User: The target is a cupin domain-containing protein from Pseudomonas aeruginosa, and the binder is a nanobody.
Target sequence: FSTACYMVSMDDASEEFPTFAHPGTEFLHLLEGELIYRHGNQLYPMQAGDSLTFDGEVPHGPEKLVKVPIRLLSIMNYGAD
Starting binder sequence: QVQLQESGGGLVQAGGSLRLSCAASGTSLNIIGAGWYRQAPGKERELVAGIFDNGYTNYADSVKGRFTISRDNAKNTVYLQMNSLKPEDTAVYYCAVLATPDRGSNDLRLYWGQGTQVTVSS

Structure prediction before any mutation:
């Protein structure tokens, strides 16, 4: 198993964000701020305390930063291969 | 302190090729993922290609088989090889990287380049 843990910080609401895809699953937990998160064609509003778990192979990423600063815990599991 | 420098854009005839480069300056930068994005006039910015530190790549359907993303481990540089270019590929191309300041850090940040114009004439 391989697990990576990151703290993502975003301070500017006008930032454009890429969508990414990678093997494995991803867990997000929003610690501060509000955003709309895209996973494939689905949009998920998130506010502090909200979490998402999803398949990382589907393109994903922040769609819109609603209230900055954003502090987002990201845990990537590359799977038990 | 981290700066992205894009290069390789320009004017090219349809069917031609270009190679875009994106170099991150800054010692100790640990790139976790990188991508190329493009924005044509009147359109939304879209992902063109992405690459992760484990070698996984992904491509937009419109560029599969024509574009190749790669990275140079020694130079902390990301490339986009664009072959068989079409007028529809005309856009400003942007590099983006997700990186930590060093391998011991988990403070992941997003960096954008300023964009480089690609124009494909018929």
């Amino acid at each position: 198993f391989s697990t990576a843990c990151y703290m993502v910080s975003m301070d500017d609401a006008s930032e454009e964000f890429p969508t990414f895809a990678h093997p494995g699953t991803e867990f997000l937990h929003l610690l501060e701020g509000e955003l709309i998160y895209r996973h494939g064609n689905q949009l998920y509003p998130m506010q502090a305390g909200d979490s998402l778990t999803f398949d990382g192979e589907v393109p994903h990423g922040p769609e819109k930063l609603v209230k900055v600063p954003i502090r987002l815990l990201s845990i990537m599991n590359y799977g038990a291969d | 302190q981290v700066q992205l420098q894009e290069s390789g854009g320009g004017l090219v005839q349809a069917g031609g090729s270009l190679r875009l480069s994106c170099a991150a300056s800054g010692t100790s930068l640990n790139i976790i993922g990188a991508g190329w994005y493009r924005q044509a006039p009147g359109k939304e910015r879209e992902l063109v290609a992405g690459i992760f530190d484990n070698g996984y790549t992904n491509y937009a359907d419109s560029v599969k088989g024509r574009f190749t993303i790669s990275r140079d481990n020694a130079k902390n540089t990301v490339y986009l090889q664009m072959n068989s270019l079409k007028p529809e590929d005309t856009a400003v191309y942007y590099c983006a990287v997700l990186a930590t300041p060093d391998r011991g850090s988990n403070d992941l940040r997003l960096y954008w380049g300023q964009g480089t114009q690609v124009t494909v004439s018929s």
Nothing here was measured in a lab: the structures are computed, and each effect is called from how a structure prediction model scores the interface. The first candidate joins G33H/Y56F/L110A, with G33 in CDR1, Y56 in CDR2 and L110 in CDR3. Does G33H/Y56F/L110A weaken binding?

Model: No, it is predicted to strengthen it, and by a large margin, so all three edits go into the template. Positions count straight along each chain. G33 had no steady contact with the target, whereas H33 rests against the target's F20. Y56 touched A21, H22 and P23; F56 keeps only P23. A110 still meets F17 and P18, as L110 did, despite being much smaller. Around them, the binder's L47 gains F20, A96 gains P18 and L98 gains F17. A closer fit around F17, P18 and F20 may be the reason, but the edits came together, so none can be credited alone.

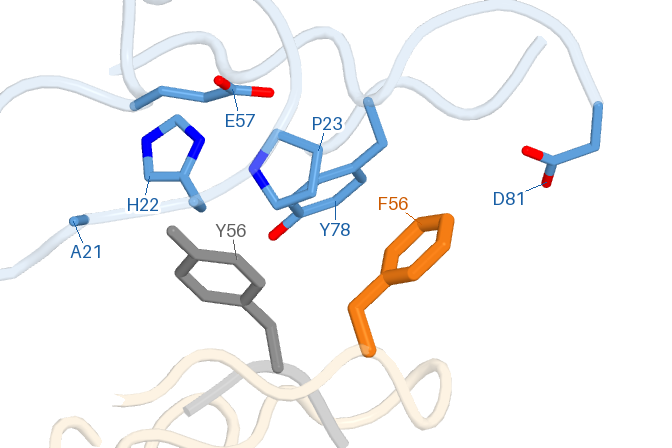
Y56F in CDR2, with the old side chain in gray, the new one in orange and target residues A21, H22, P23, E57, Y78 and D81 in blue. Throughout, dashed lines are the polar contacts of just the one model drawn; the text goes by what most predictions agree on, which may be fewer bonds.

User: Next is A96, in CDR3. Would it be possible for you to tell me how binding shifts, if at all, with the A96V variant of the template?

Model: It is predicted to shift downward, so A96 stays. Both A96 and V96 sit against the target's P18, so the direct contact survives. The losses are nearby: L47 no longer reaches F20, and A110 no longer touches P18, while R109 picks up S9. My inference is that valine's extra bulk is awkward in a spot that suits alanine.

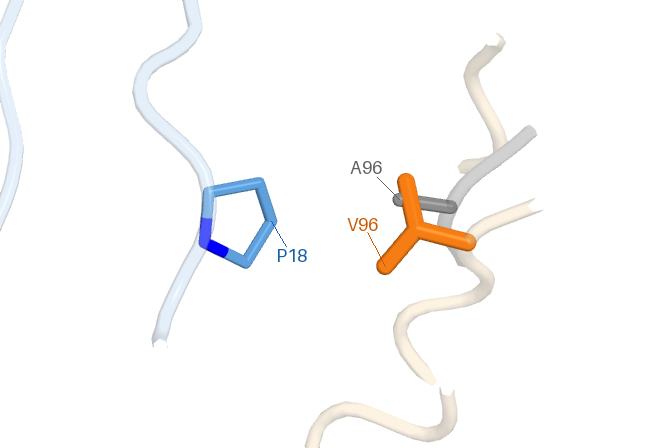
A96V in CDR3, beside target residue P18.

User: L108 is also in CDR3. Is L108K expected to be affinity-enhancing or affinity-reducing?

Model: Expected to be reducing, so the template is unchanged. L108 lies against Y6 and V8 of the target, and its backbone hydrogen-bonds with the backbones of M7 and S9. K108 keeps those backbone bonds and Y6 but loses V8. D53 gains a hydrogen bond to Y6, yet T100 lets go of Y6 and L47 of F20. A likely reason is that a charged side chain is a poor replacement for a greasy one next to V8.

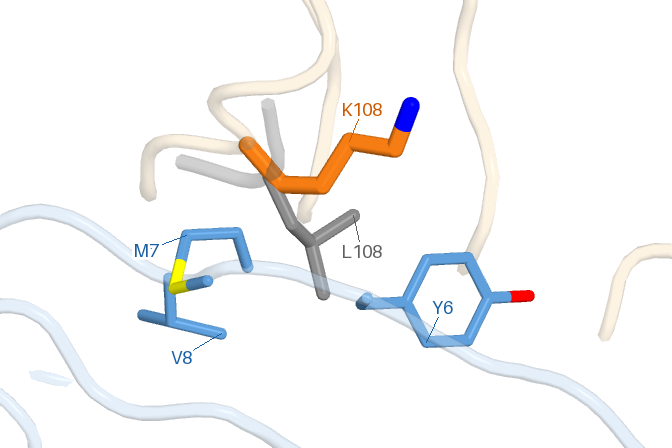
L108K in CDR3, near target residues Y6, M7 and V8.

User: What about L98, again in CDR3: is the L98F variant predicted to strengthen or weaken binding to the target?

Model: Predicted to weaken it, so L98 stays. In the template L98 nestles among F17, P18 and F20, and F98 touches the same residues. The only listed loss is L47's contact with F20. Phenylalanine is nonpolar too, so greasiness isn't the issue; its larger, rigid ring may simply fit less well there.

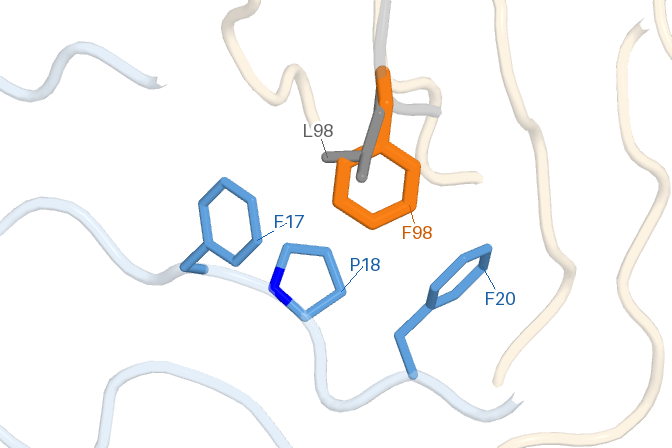
L98F in CDR3, with target residues F17, P18 and F20.

User: Real talk, is A34G, in CDR1, bad news for binding?

Model: No, it's neutral news: predicted binding stays about the same, and the template keeps A34. A34 has no steady contact with the target, and G34 only grazes F20. Removing one small methyl group from a residue that does little at the interface should cost little. L47 loses F20 here as well, and R109 gains S9, so losing that L47 contact doesn't by itself signal a weaker design.

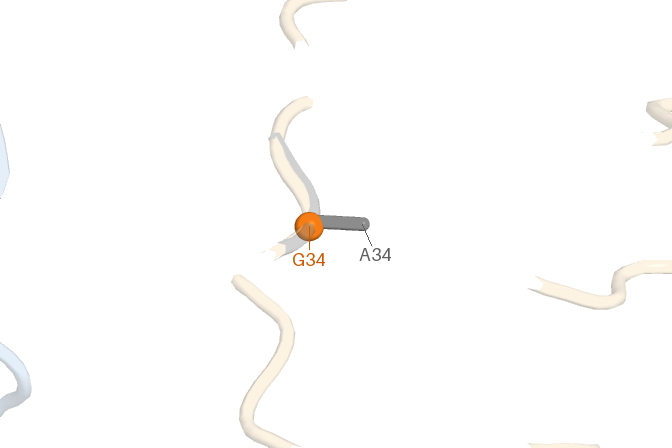
A34G in CDR1, where no target residue is close enough to be drawn.

User: N58 is in CDR2. Does N58D weaken binding?

Model: No, predicted binding looks unaffected, and N58 is retained. The side chain of N58 hydrogen-bonds to the backbone of the target's A21. D58 loses that bond and makes only a marginal contact with A21. The bond therefore seems to contribute little to the prediction, though the contacts don't show what makes up for it.

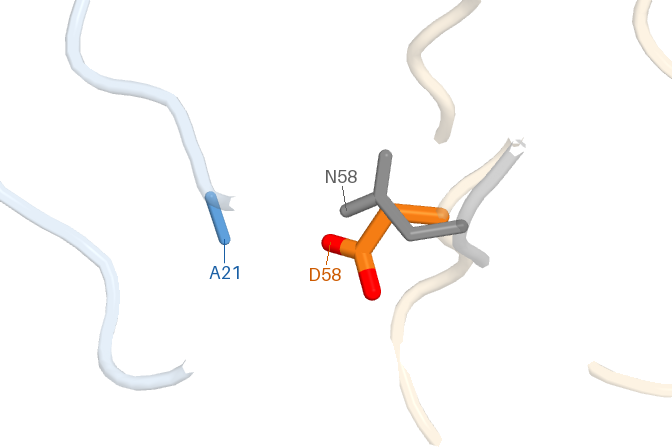
N58D in CDR2, beside target residue A21.

User: Now a joint candidate, F52R/L98F/A110E, with F52 in CDR2 and the other two in CDR3. Would it be possible for you to tell me how binding shifts, if at all?

Model: It is predicted to shift sharply downward, and the template stands. Before the edits, F52 lies against H22 and Y78, L98 against F17, P18 and F20, and A110 against F17 and P18. Afterwards the model can't place the binder reliably, so there are no new contacts to read. L98F alone already lowers the prediction, but less severely. The rest of the fall can't be divided between F52R and A110E, though both put charge where a nonpolar side chain had been.

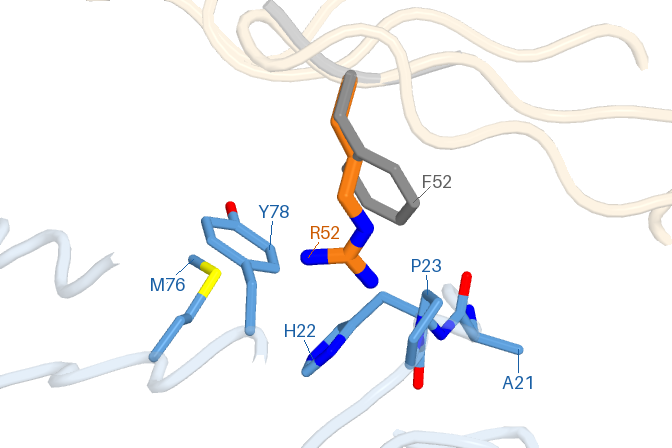
F52R in CDR2, laid onto the earlier design's pose, with target residues A21, H22, P23, M76 and Y78.

User: Back to A96 in CDR3, this time with an aromatic ring. Is A96F expected to be affinity-enhancing or affinity-reducing?

Model: Expected to be reducing, so A96 remains. F96 holds on to P18 and even adds F20. But L98 and A110 both lose P18, and L47 loses F20, while R109 gains S9. As with A96V, the likely problem is size: the larger side chain makes its own contacts while its neighbors give theirs up.

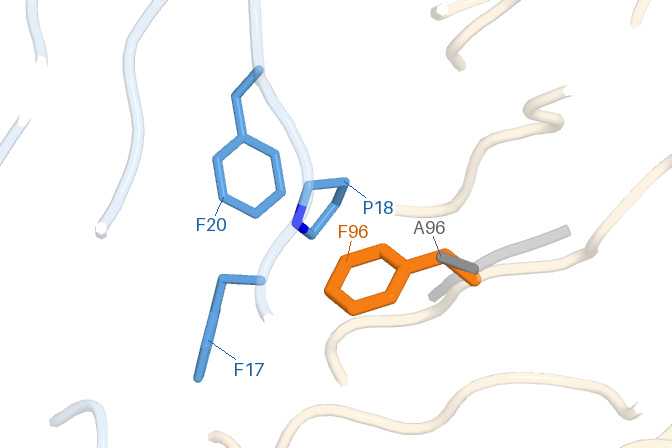
A96F in CDR3, with target residues F17, P18 and F20.

User: A110 came in with the first candidate. Is the A110V variant predicted to strengthen or weaken binding to the target?

Model: Predicted to weaken it, so the alanine stays. V110 touches F17 and P18 just as A110 does. Elsewhere, L98 loses P18 and L47 loses F20, while R109 gains S9. Since valine is also nonpolar, its added bulk is the plainest suspect. That is consistent with a small residue being useful at 110, though it doesn't prove that L110A drove the earlier gain.

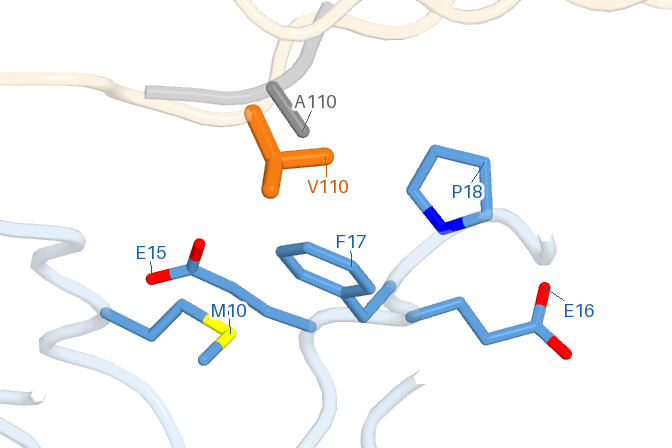
A110V in CDR3, with target residues M10, E15, E16, F17 and P18.

User: Returning to L108 in CDR3, real talk, is L108V bad news for binding?

Model: No, it's neutral news: predicted binding is about the same, and L108 is kept. V108 still meets Y6 and V8, and the backbone bonds with M7 and S9 remain. D53 gains a hydrogen bond to Y6 and R109 gains S9, while T100 loses Y6. Unlike lysine, valine is nonpolar, which probably explains why it is tolerated beside V8.

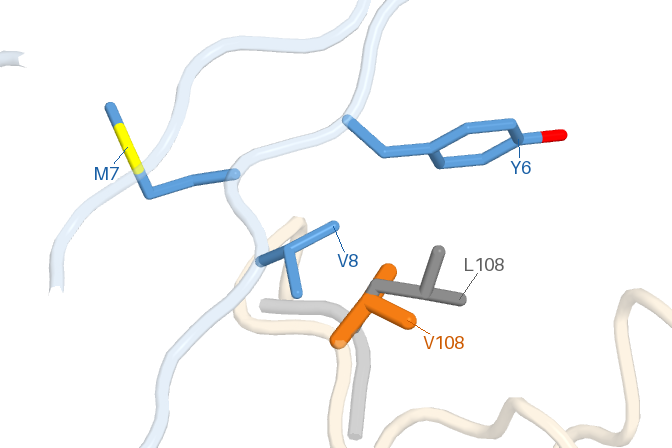
L108V in CDR3, near target residues Y6, M7 and V8.

User: Another joint candidate: F52Q/A96K/L108G, with F52 in CDR2 and the others in CDR3. Does it weaken binding?

Model: Yes, it is predicted to, and severely, so none of it is adopted. The template has F52 against H22 and Y78, A96 against P18, and L108 against Y6 and V8 with its backbone bonds to M7 and S9. With the edits, the model settles on no dependable placement, so the new contacts can't be read. All three edits remove nonpolar surface or replace it with something polar or charged, a plausible cause, but nothing here separates their shares.

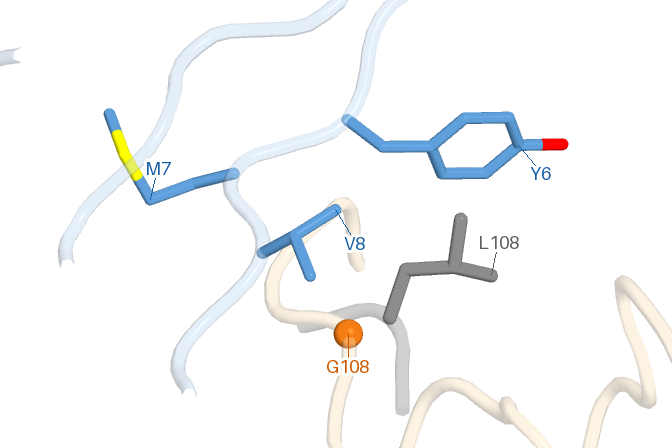
L108G in CDR3, near target residues Y6, M7 and V8.

User: N106 is in CDR3 too. Would it be possible for you to tell me how binding shifts, if at all, with N106D?

Model: It isn't predicted to shift, so the template keeps N106. Both N106 and D106 rest on Y6, and both share a backbone-to-backbone hydrogen bond with M7. That bond doesn't depend on the side chain, which may be why the swap is tolerated. L47 loses F20 and R109 gains S9, again without a clear effect.

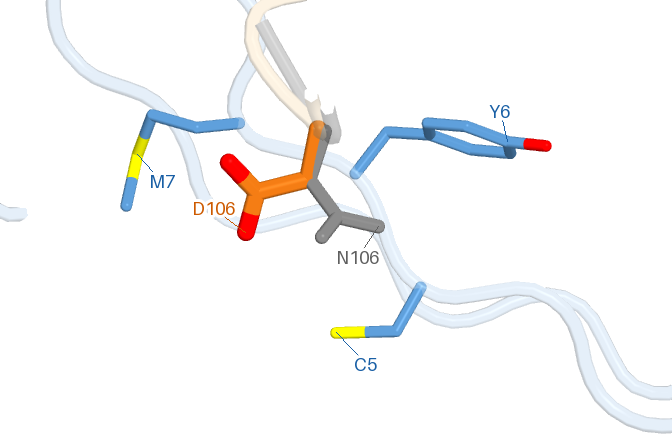
N106D in CDR3, with target residues C5, Y6 and M7.

User: Position 58 in CDR2 comes up again. Is N58H expected to be affinity-enhancing or affinity-reducing?

Model: Expected to be enhancing, so H58 joins the template. N58's hydrogen bond to the backbone of A21 gives way to H58 resting on A21 and P59. F52 also gains M76, F56 gains A21, and L47 trades F20 for P59. There are costs: L108 loses its backbone bond with S9, and R109 loses its salt bridge with D11. The likely benefit is histidine's broader, aromatic surface, which D58 lacked.

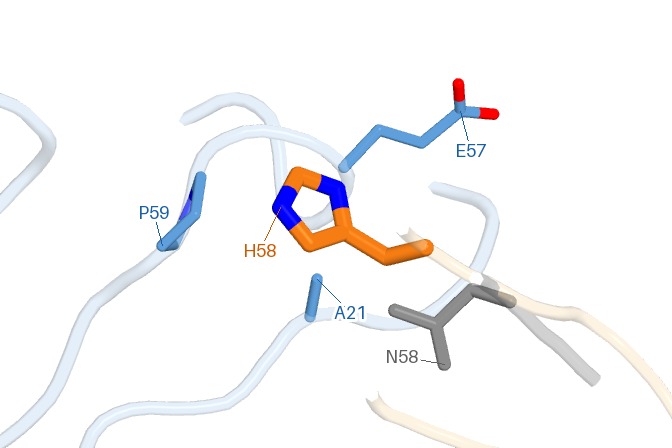
N58H in CDR2, with target residues A21, E57 and P59.

User: With H58 in place, A96V in CDR3 can be asked about afresh. Is it predicted to strengthen or weaken binding to the target?

Model: Predicted to weaken it, this time by a large margin, so A96 stays. V96 still touches P18, and N106 gains Y6, but L47 loses its new contact with P59. Valine's bulk is again the likely culprit. The contacts don't explain why the drop is larger than it was in the earlier template.

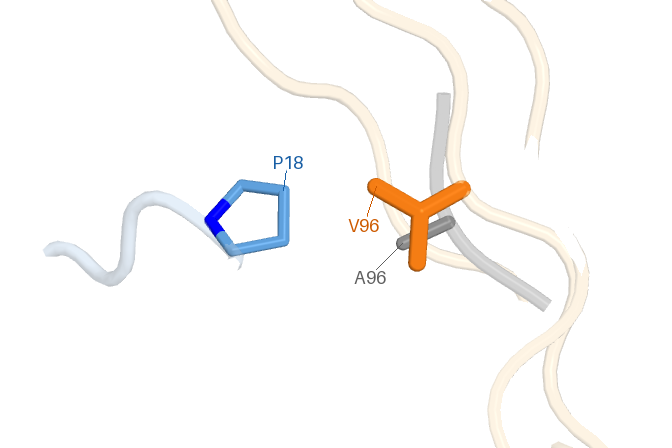
A96V in CDR3 of the H58 template, beside target residue P18.

User: And L98 in CDR3, now changed to methionine: real talk, is L98M bad news for binding?

Model: No, good news: binding is predicted to rise, and M98 enters the template. M98 touches F17, P18 and F20, exactly as L98 did. Around it, L47 regains F20, N106 gains Y6, and F56 gains Y78 while giving up A21 and H22; F52 lets go of Y78. Methionine is nonpolar like leucine and phenylalanine but has a slimmer, more flexible chain, which may settle more easily among those target residues.

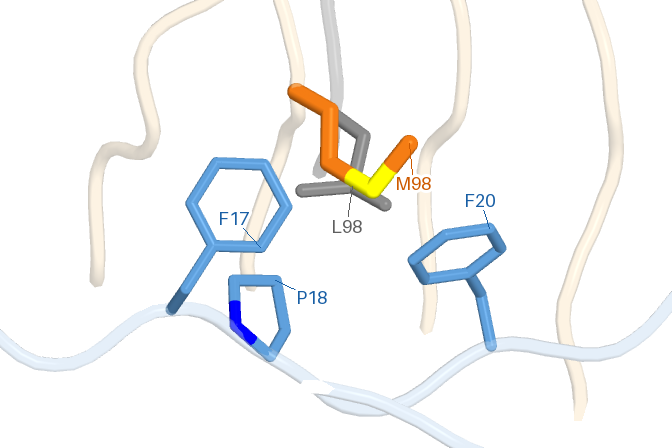
L98M in CDR3, with target residues F17, P18 and F20.

User: I32 sits in CDR1. Does I32L weaken binding?

Model: Yes, it is predicted to, so I32 stays. Both I32 and L32 rest on Y6. F52 gains Y78 and R109 loses S9, which doesn't clearly account for the drop. The two side chains have the same size and greasiness, so the difference may lie in their shape.

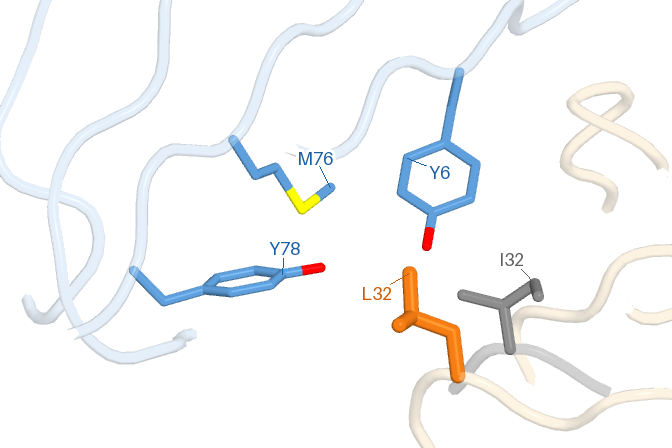
I32L in CDR1, with target residues Y6, M76 and Y78.

User: Which design finishes best?

Model: The template with M98, which carries G33H/Y56F/N58H/L98M/L110A and is predicted to bind far better than the start.
Best design sequence: QVQLQESGGGLVQAGGSLRLSCAASGTSLNIIHAGWYRQAPGKERELVAGIFDNGFTHYADSVKGRFTISRDNAKNTVYLQMNSLKPEDTAVYYCAVMATPDRGSNDLRAYWGQGTQVTVSS

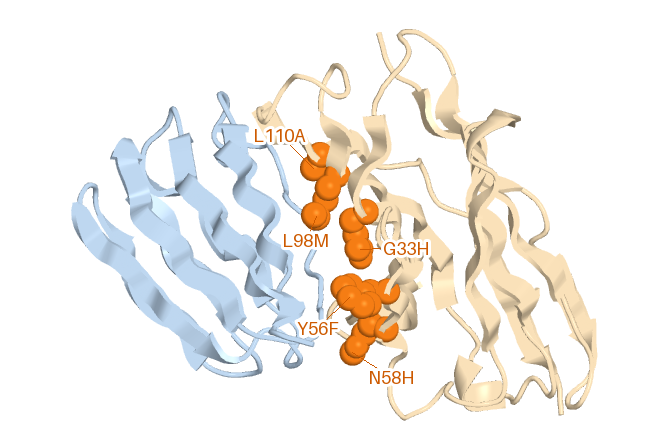
The whole complex of the final design, with the target in pale blue, the binder in pale orange and the side chains that differ from the start as orange spheres.

User: So what does this target want from a binder?

Model: The predictions favor a nonpolar CDR3 surface with closely matched sizes. Against F17, P18 and F20, position 98 does best with methionine, then leucine, with phenylalanine worse. Positions 96 and 110 favor alanine: valine lowers the prediction at both, as does phenylalanine at 96. At 108, beside Y6 and V8, leucine or valine serves and lysine doesn't; glycine was seen only in a failing combination. The backbones of 106 and 108 pair with the target strand at M7, and 108 also with S9, while the side chain at 106 can be N or D.

In the other loops, I32 is favored over leucine against Y6, and H58 over asparagine or aspartate near A21. H33 and F56 arrived together with A110, so their separate worth is unknown. F52, against F20, H22 and M76, looks worth keeping nonpolar, though its polar replacements were only tried alongside other edits.

Charge belongs where it has a partner: in the final model R45 pairs with E16, E44 with R38, and R109 with D11, although R109 also lies near the target's R71. Those residues were never varied, nor were Y37 and W112, which lie against P18, so keeping them is the cautious choice. What to avoid is extra bulk at 96 or 110, and charge in the greasy patch around V8; charge around F17 and P18 is also suspect, but less certainly, since it appeared only in combinations.